# Nanobody designs against an archaeal thioredoxin

The target was the thiol reductase thioredoxin of an Archaeoglobales archaeon.

Target sequence: MIELNKENFDETISNGIVLVDFYSKQCGKCKLIEPILDDLSTKFNVKFAKLNVRENREIARRYGIIGLPVLILFENGKVLGKLKPKSDKEVKEFIESFLKS

Starting nanobody, numbered sequentially along the chain: QVQLVETGGGLVQAGGSLRLSCVASGGTSSIIRMGWFRQAPGKERDFVAGISWEDGSTYYQDSVKGRFTISRDNAKNTVYLQMNSLKPEDTAVYYCKAVYLIDPRTFWVSFVWGRGTLVTVSS

Here is the predicted structure of the unmutated complex.
Amino acid sequence: MIELNKENFDETISNGIVLVDFYSKQCGKCKLIEPILDDLSTKFNVKFAKLNVRENREIARRYGIIGLPVLILFENGKVLGKLKPKSDKEVKEFIESFLKS
Amino acid sequence: QVQLVETGGGLVQAGGSLRLSCVASGGTSSIIRMGWFRQAPGKERDFVAGISWEDGSTYYQDSVKGRFTISRDNAKNTVYLQMNSLKPEDTAVYYCKAVYLIDPRTFWVSFVWGRGTLVTVSS
């Protein structure tokens, strides 16, 4: 997955469909979903990216990130949906609900 | 809160057809996508078909393309799954799912599932 920061975030989300995993290194649930996202990234023709919220607080505030992890799906820079996943099945089902073939 | 009720499951011979219905109620203006998933015995629940509530775009799992058709009736808040050329491997419990915005201003989503309807395809 692509690591995002304030220098590449806006460009990365501006074209196509992008899934962003908002995380921190102190977040246990974030560590649990990362291998699921890595596996799913090989199965979809979609950009998968991650952003460390502790290193990018301005971006996290912009998207109202309270509690972790949060997945946001972007299409051409616009938010399609935001999810606080409760299970690995929810992550897959979230992505599938928004992706076209 | 959105609620979903599925109907139309049953027993059918291979090559036959069934039409599933899913009626949505409560908070239906917040729905952004609806779809069908299925769970065969001993397997995980898999995506079958989906429809965008905004523009009516449809999408399908490869194994059902050309045989299954998802459609909607906005006046009845109903989504249909027309299943043609049914095969024994289509045997599963079929679940309706809705993706809805908890608050349209924040784009937080949640999911709701129906109870499921059993489809059995005999050879």

All structures and binding outcomes here were predicted by computer, and none was measured.

Design 1. Y59I with F107I was predicted to weaken binding greatly. In the starting nanobody, Tyr59 in CDR2 lay against target Lys100, while Phe107 in CDR3 rested on target Val79 and made a backbone hydrogen bond with target Lys82. With both rings replaced by branched aliphatic side chains, no reliable complex was obtained, and the starting design remained the incumbent.

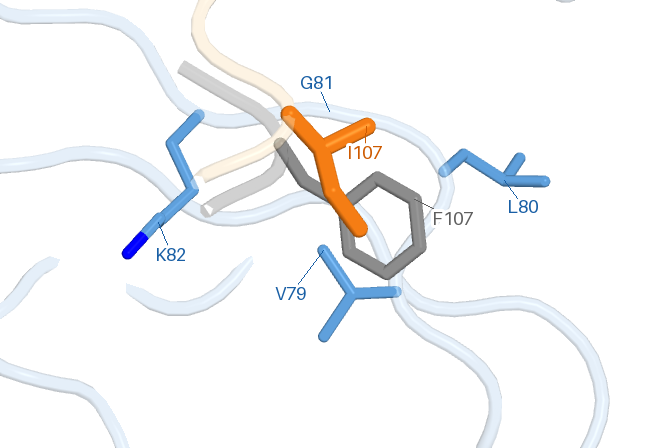
F107I beside target Val79, Leu80, Gly81 and Lys82, with the old side chain gray, the new one orange and target residues blue. These views use one predicted model apiece and draw its polar contacts as dashes; some don't hold up in repeat predictions, and the text doesn't count them.

Design 2. S52N and E54R in CDR2, together with T106N in CDR3, came out ahead in the prediction and became the incumbent. None of the new residues held a consistent target contact, and position 106 lost its backbone hydrogen bond to target Lys82. Elsewhere, binder Phe37 reached target Glu96 and binder Tyr59 reached target Leu99. The benefit may have been indirect and could not be assigned to one mutation.

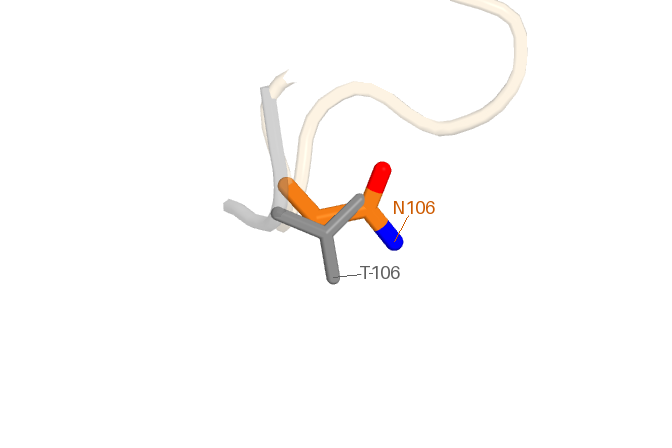
T106N, with no target residue near enough to be drawn.

Design 3. With L101I in CDR3, computed binding went down sharply. Neither leucine nor isoleucine made lasting contact with the target here, although binder Phe107 stopped leaning on target Lys82. Branching nearer the backbone may have disturbed the loop, but the contacts did little to explain so large a drop.

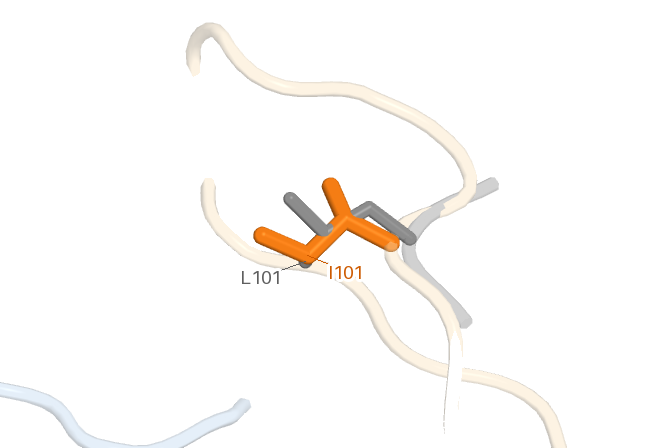
L101I, with no target residue within drawing distance.

Design 4. R33L in CDR1 was predicted to be strongly deleterious. The incumbent's Arg33 lay against Phe98 in the target's C-terminal helix, and the leucine variant could not be placed with confidence. Leucine would normally suit an aromatic neighbor, so the length or positive charge of arginine probably mattered.

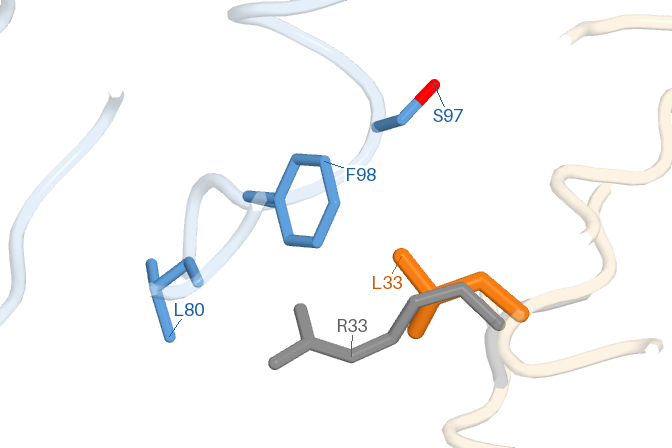
R33L near target Leu80, Ser97 and Phe98.

Design 5. Predicted affinity decreased greatly with the CDR1 mutations T28I and I32R. Position 28 stayed clear of the target, but Arg32 gave up the hydrophobic contact that Ile32 had made with target Phe98. Binder Arg33 gained a hydrogen bond to the backbone of target Ser97, while binder Phe37 left target Glu96. Lost packing at position 32 was a plausible cause, though it was not isolated.

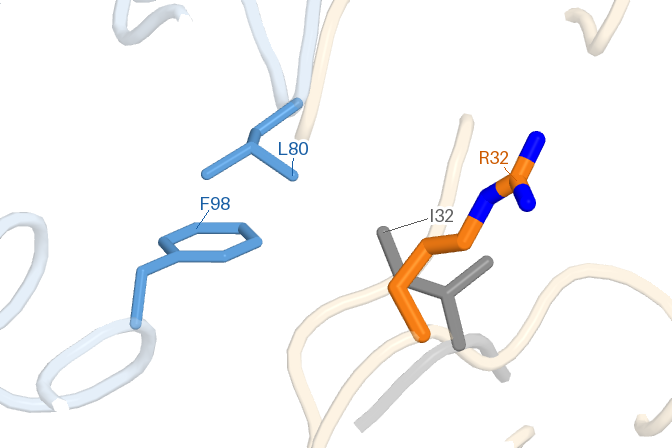
I32R near target Leu80 and Phe98.

Design 6. I32R, R54E and F107G together came out far behind in the prediction. Arg32 again failed to engage target Phe98, and position 54 had no regular partner with either charge. Gly107 kept the backbone hydrogen bond to target Lys82 but had no side chain to cover Val79 and Lys82. A new backbone bond from binder Asn106 to that lysine evidently did not compensate.

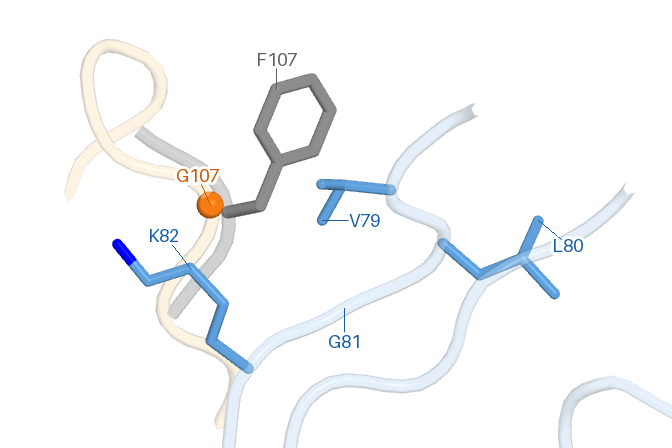
F107G alongside target Val79, Leu80, Gly81 and Lys82.

Design 7. The CDR3 pair W108H and F111I was predicted to weaken binding severely. Trp108 had spread across target Val70, Lys82, Leu83 and Lys84, and Phe111 had bridged target strand residue Leu83 and helix residues Glu90 and Phe94. The variant gave no dependable binding mode, probably because the smaller replacements buried less surface, although their effects could not be separated.

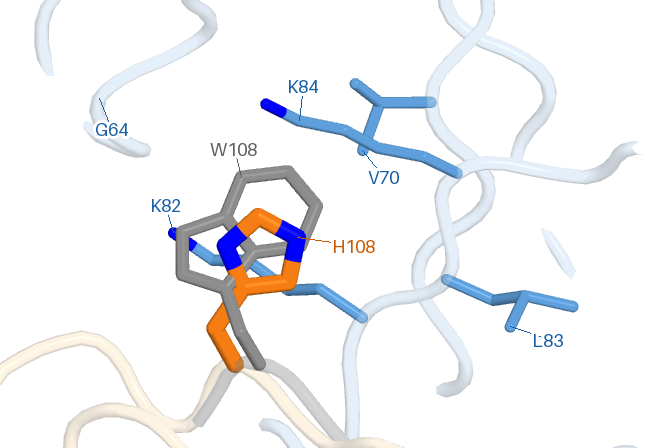
W108H among target Val70, Lys82, Leu83 and Lys84.

Design 8. Computed binding went down with Y59N and V109T. Asn59 kept the tyrosine's contacts with target Leu99 and Lys100, reached Ser101 and hydrogen-bonded to the Leu99 backbone. In CDR3, Thr109 retained valine's backbone pairing with target Lys82 and its contact with Phe94, and added a hydrogen bond to the Lys82 backbone. The extra polar bonds may not have repaid the cost of taking these groups out of water, particularly a hydroxyl beside Phe94.

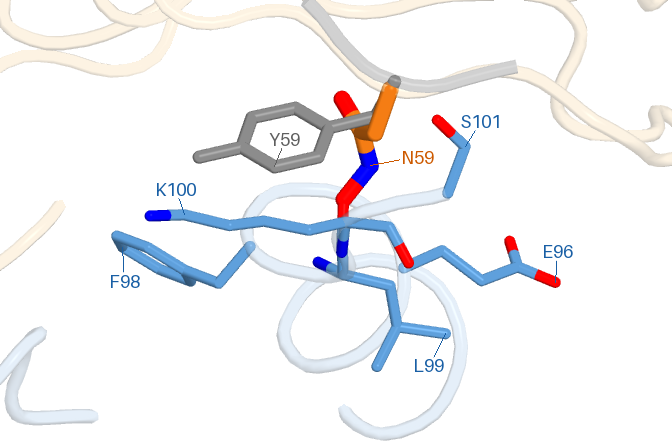
Y59N near target Leu99, Lys100 and Ser101.

Design 9. V99Q combined with F111Y was predicted to be highly deleterious. Val99 in CDR3 had touched target Phe98, and Phe111 had sat against target Leu83, Glu90 and Phe94. Both mutations brought polar groups to largely hydrophobic contacts, and either could explain why the modelled complex became unreliable.

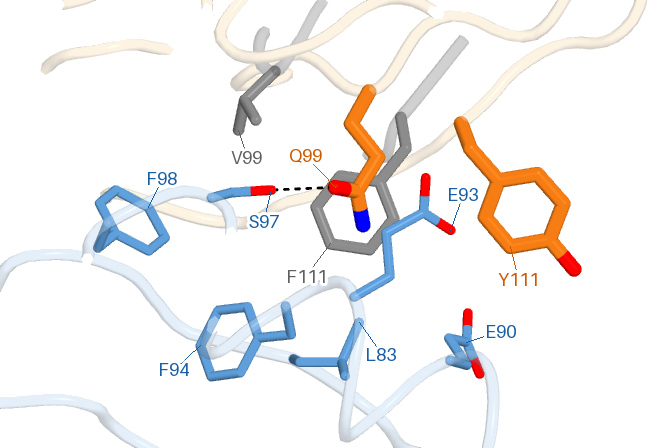
F111Y and V99Q near target Leu83, Glu90, Glu93, Phe94, Ser97 and Phe98.

Design 10. F107G alone came out behind in the prediction. As in design 6, the backbone bond to target Lys82 survived, binder Asn106 added another, and the ring's contacts with target Val79 and Lys82 vanished. Lost packing or a floppier loop could account for this. The drop was smaller than in design 6, suggesting that I32R, R54E or both had added to that loss.

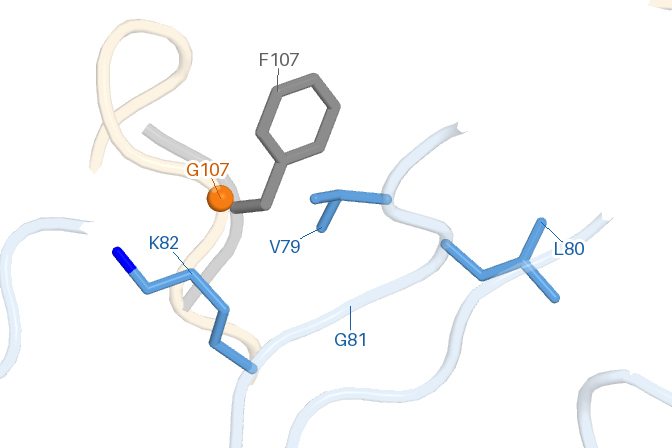
F107G next to target Val79, Leu80, Gly81 and Lys82.

Design 11. With V99R, predicted affinity decreased steeply. A long, charged side chain replaced the compact valine against target Phe98, and no credible complex emerged. Despite the glutamates on the target helix, this position appeared to need something small and nonpolar, which also fitted design 9.

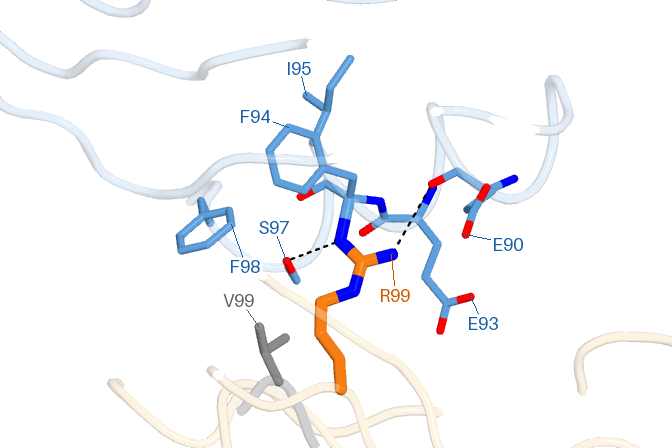
V99R near target Glu93, Phe94, Ser97 and Phe98.

Design 12. R33N, Y59M and F111R were jointly predicted to weaken binding by a wide margin. They replaced the binder side chains that had met target Phe98, the tail residues Leu99 and Lys100, and the patch around Leu83 and Phe94, respectively. The nanobody could not be positioned reliably, and no single mutation could be blamed.

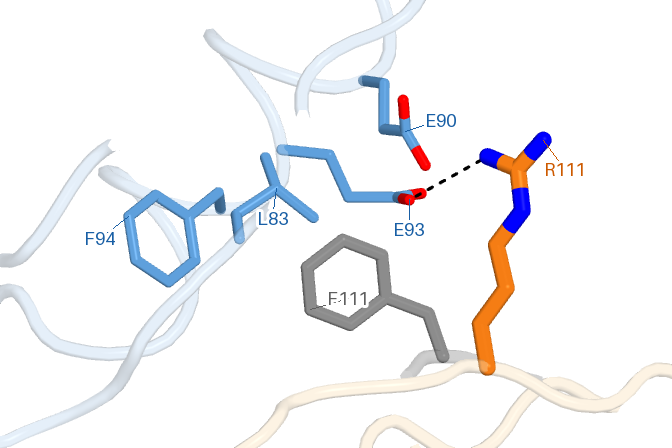
F111R near target Leu83, Glu90, Glu93 and Phe94.

Design 13. R33K with F107P was predicted to strengthen binding, and both passed into the new incumbent. The nanobody shifted on the target. Lys33 lay against target Ser97, whereas arginine had met Phe98. Pro107 kept the backbone bond to target Lys82 and rested on Val79 and Gly81. Binder Lys97 formed a salt bridge with target Glu93, and binder Ile32 reached target Ser97, while the contacts of binder Phe37 and Tyr59 lapsed. Proline may have stiffened CDR3 and lysine preserved a long cationic side chain, but neither was tested alone.

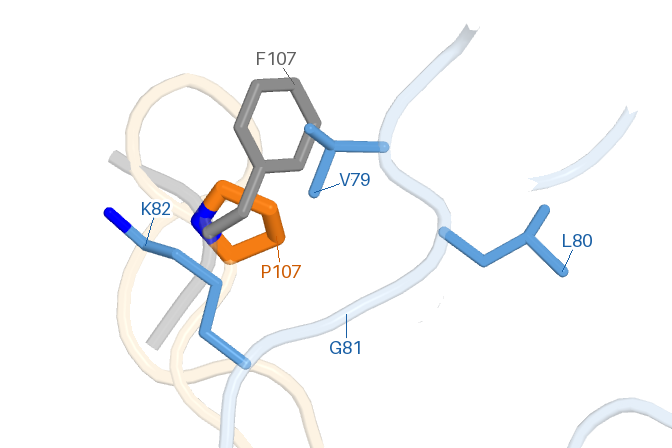
F107P against target Val79, Leu80, Gly81 and Lys82.

Design 14. Computed binding went down greatly with I32R, N52S and N106T. In the incumbent, Ile32 contacted target Ser97 and Phe98, Asn52 only grazed target Ser97 and Leu99, and Asn106 hydrogen-bonded to target Lys82. The variant's placement was too uncertain to interpret. The result echoed earlier designs carrying Arg32, but the two reversions could also have contributed.

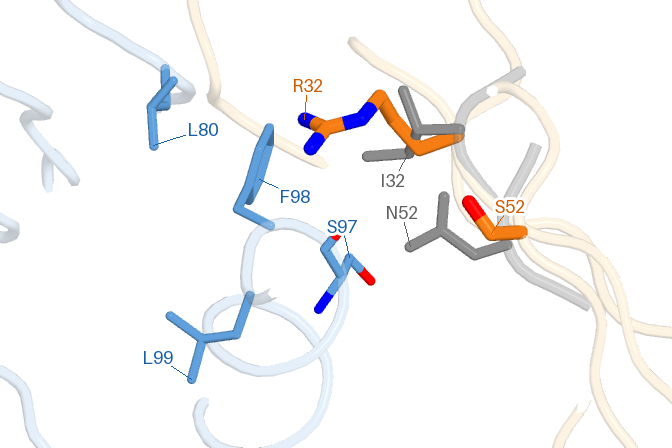
I32R and N52S, overlaid on the incumbent's pose, near target Leu80, Ser97, Phe98 and Leu99.

Design 15. L101I, made this time on the incumbent from design 13, was predicted to be beneficial and was carried forward. Leu101 had only brushed target Leu80 and Phe98, whereas Ile101 settled against Phe98. The same mutation had fared badly in design 3, so the shifted pose had probably brought that ring within isoleucine's reach.

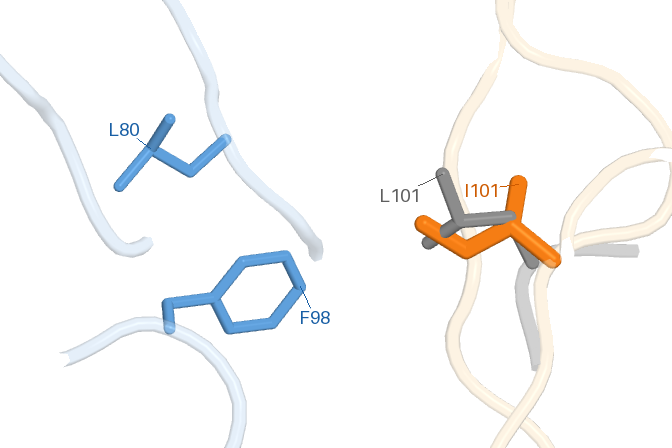
L101I near target Leu80 and Phe98.

Design 16. F111T came out well behind in the prediction. Phe111 now lay against target Leu83, Glu90 and Glu93, while threonine managed only a glancing contact with Glu93. The short, polar side chain apparently could not span the space between the target's strand and helix.

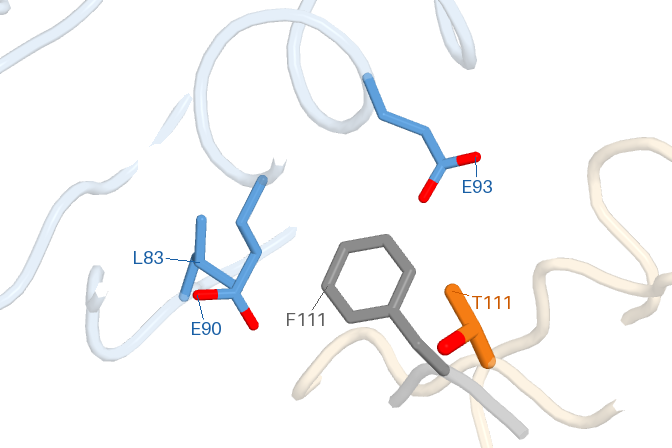
F111T near target Leu83, Glu90 and Glu93.

Design 17. Predicted affinity decreased with F111W. Tryptophan kept the phenylalanine's contacts, reached target Phe94 and hydrogen-bonded to target Glu93, but the nanobody moved. Although new contacts formed, including a hydrogen bond from binder Lys97 to target Ser97, binder Ile32, Val99 and Ile101 lost their respective contacts with target Ser97, Glu93 and Phe98. The larger ring seemed to improve its local fit at the expense of the rest of the interface.

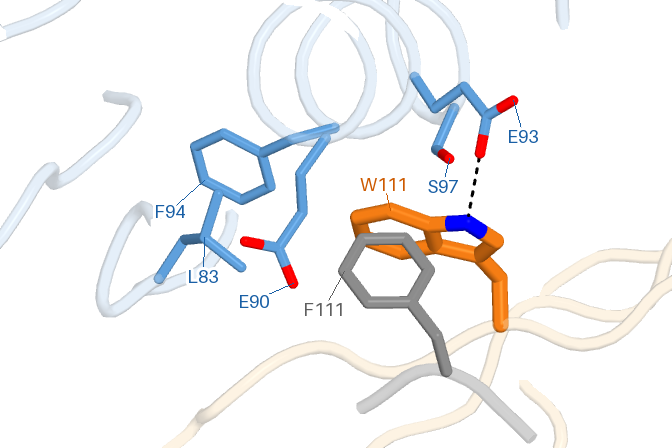
F111W among target Leu83, Glu90, Glu93, Phe94 and Ser97.

Design 18. I32R plus P107G was predicted to be strongly deleterious. This time Arg32 did contact target Phe98, and it hydrogen-bonded to the backbone of target Ser97, so lost contact could not be the whole explanation for its poor showings. Gly107 retained the backbone bond to target Lys82 but lost proline's packing along Val79, Gly81 and Lys82, and binder Asn106 switched to bonding that lysine through its backbone. A charge beside Phe98 and a looser CDR3 may both have been costly.

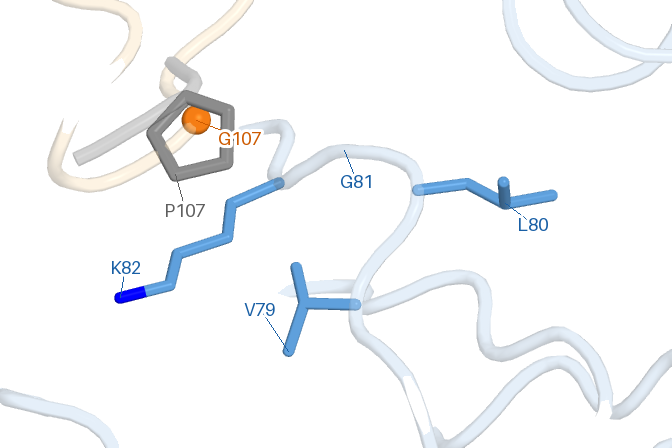
P107G beside target Val79, Leu80, Gly81 and Lys82.

Design 19. I32L with D55R was predicted to be neutral, and the incumbent stayed. Leu32 reproduced isoleucine's contacts with target Ser97 and Phe98. In CDR2, Arg55 lay against target Lys100, where aspartate had only skimmed Lys100 and Ser101, and binder Pro107 also reached target Leu80. Both swaps seemed tolerated, although opposing effects could have cancelled.

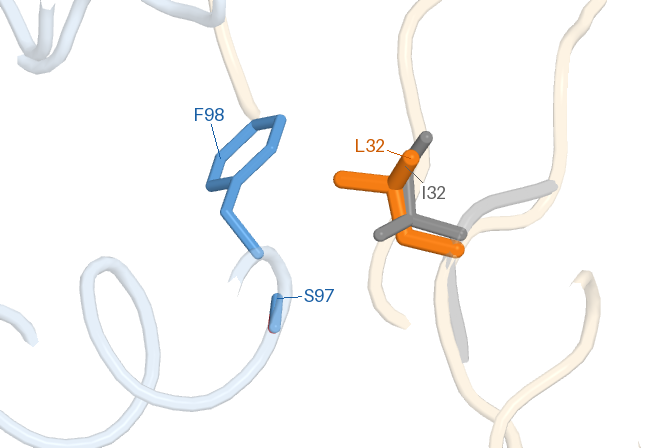
I32L next to target Ser97 and Phe98.

The best overall was design 15, carrying R33K, S52N, E54R, L101I, T106N and F107P. Its predicted binding was far stronger than that of the starting nanobody, and its modelled interface was moderately confident.

Final sequence: QVQLVETGGGLVQAGGSLRLSCVASGGTSSIIKMGWFRQAPGKERDFVAGINWRDGSTYYQDSVKGRFTISRDNAKNTVYLQMNSLKPEDTAVYYCKAVYIIDPRNPWVSFVWGRGTLVTVSS

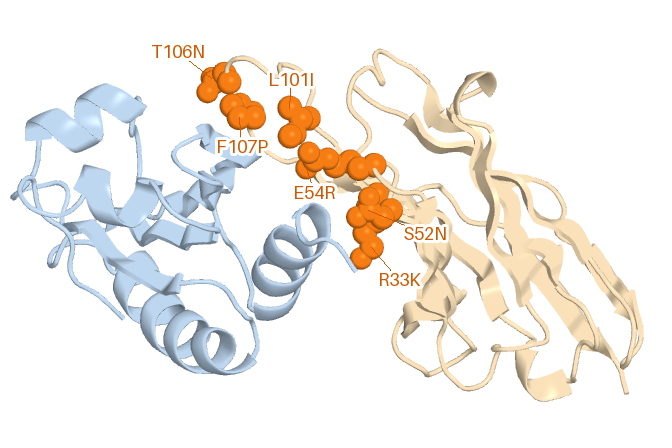
The final complex, with the target pale blue, the binder pale orange and the side chains that differ from the start as orange spheres.

The predictions favored a CDR3 that paired with the target's strand at Lys82, through the backbones of binder positions 107 and 109, and backed that pairing with nonpolar side chains. Pro107 covered target Val79 and Gly81, the broad ring of Trp108 spanned Val70 and Lys82 to Lys84, and Val109 met Phe94 and Phe98. Between the target's strand and helix, phenylalanine suited binder position 111 better than the smaller threonine or the larger tryptophan.

Along the target helix, the predictions favored aliphatic residues: isoleucine or leucine at binder position 32, valine at 99 and, in the final pose only, isoleucine at 101, with 32 and 101 against target Phe98. They also favored a long, positively charged side chain at binder position 33. Polar support came from binder Lys97 to target Glu93, Asn106 to target Lys82 and Ser57 to target Ser101, which binder Tyr59 also touched.

The clearest things to avoid were glycine at binder position 107, arginine at 99 and leucine at 33. Arginine at 32 always accompanied a large predicted loss, though it was never tried alone. Added hydrogen bonds did not improve predicted binding when they came at the expense of hydrophobic packing.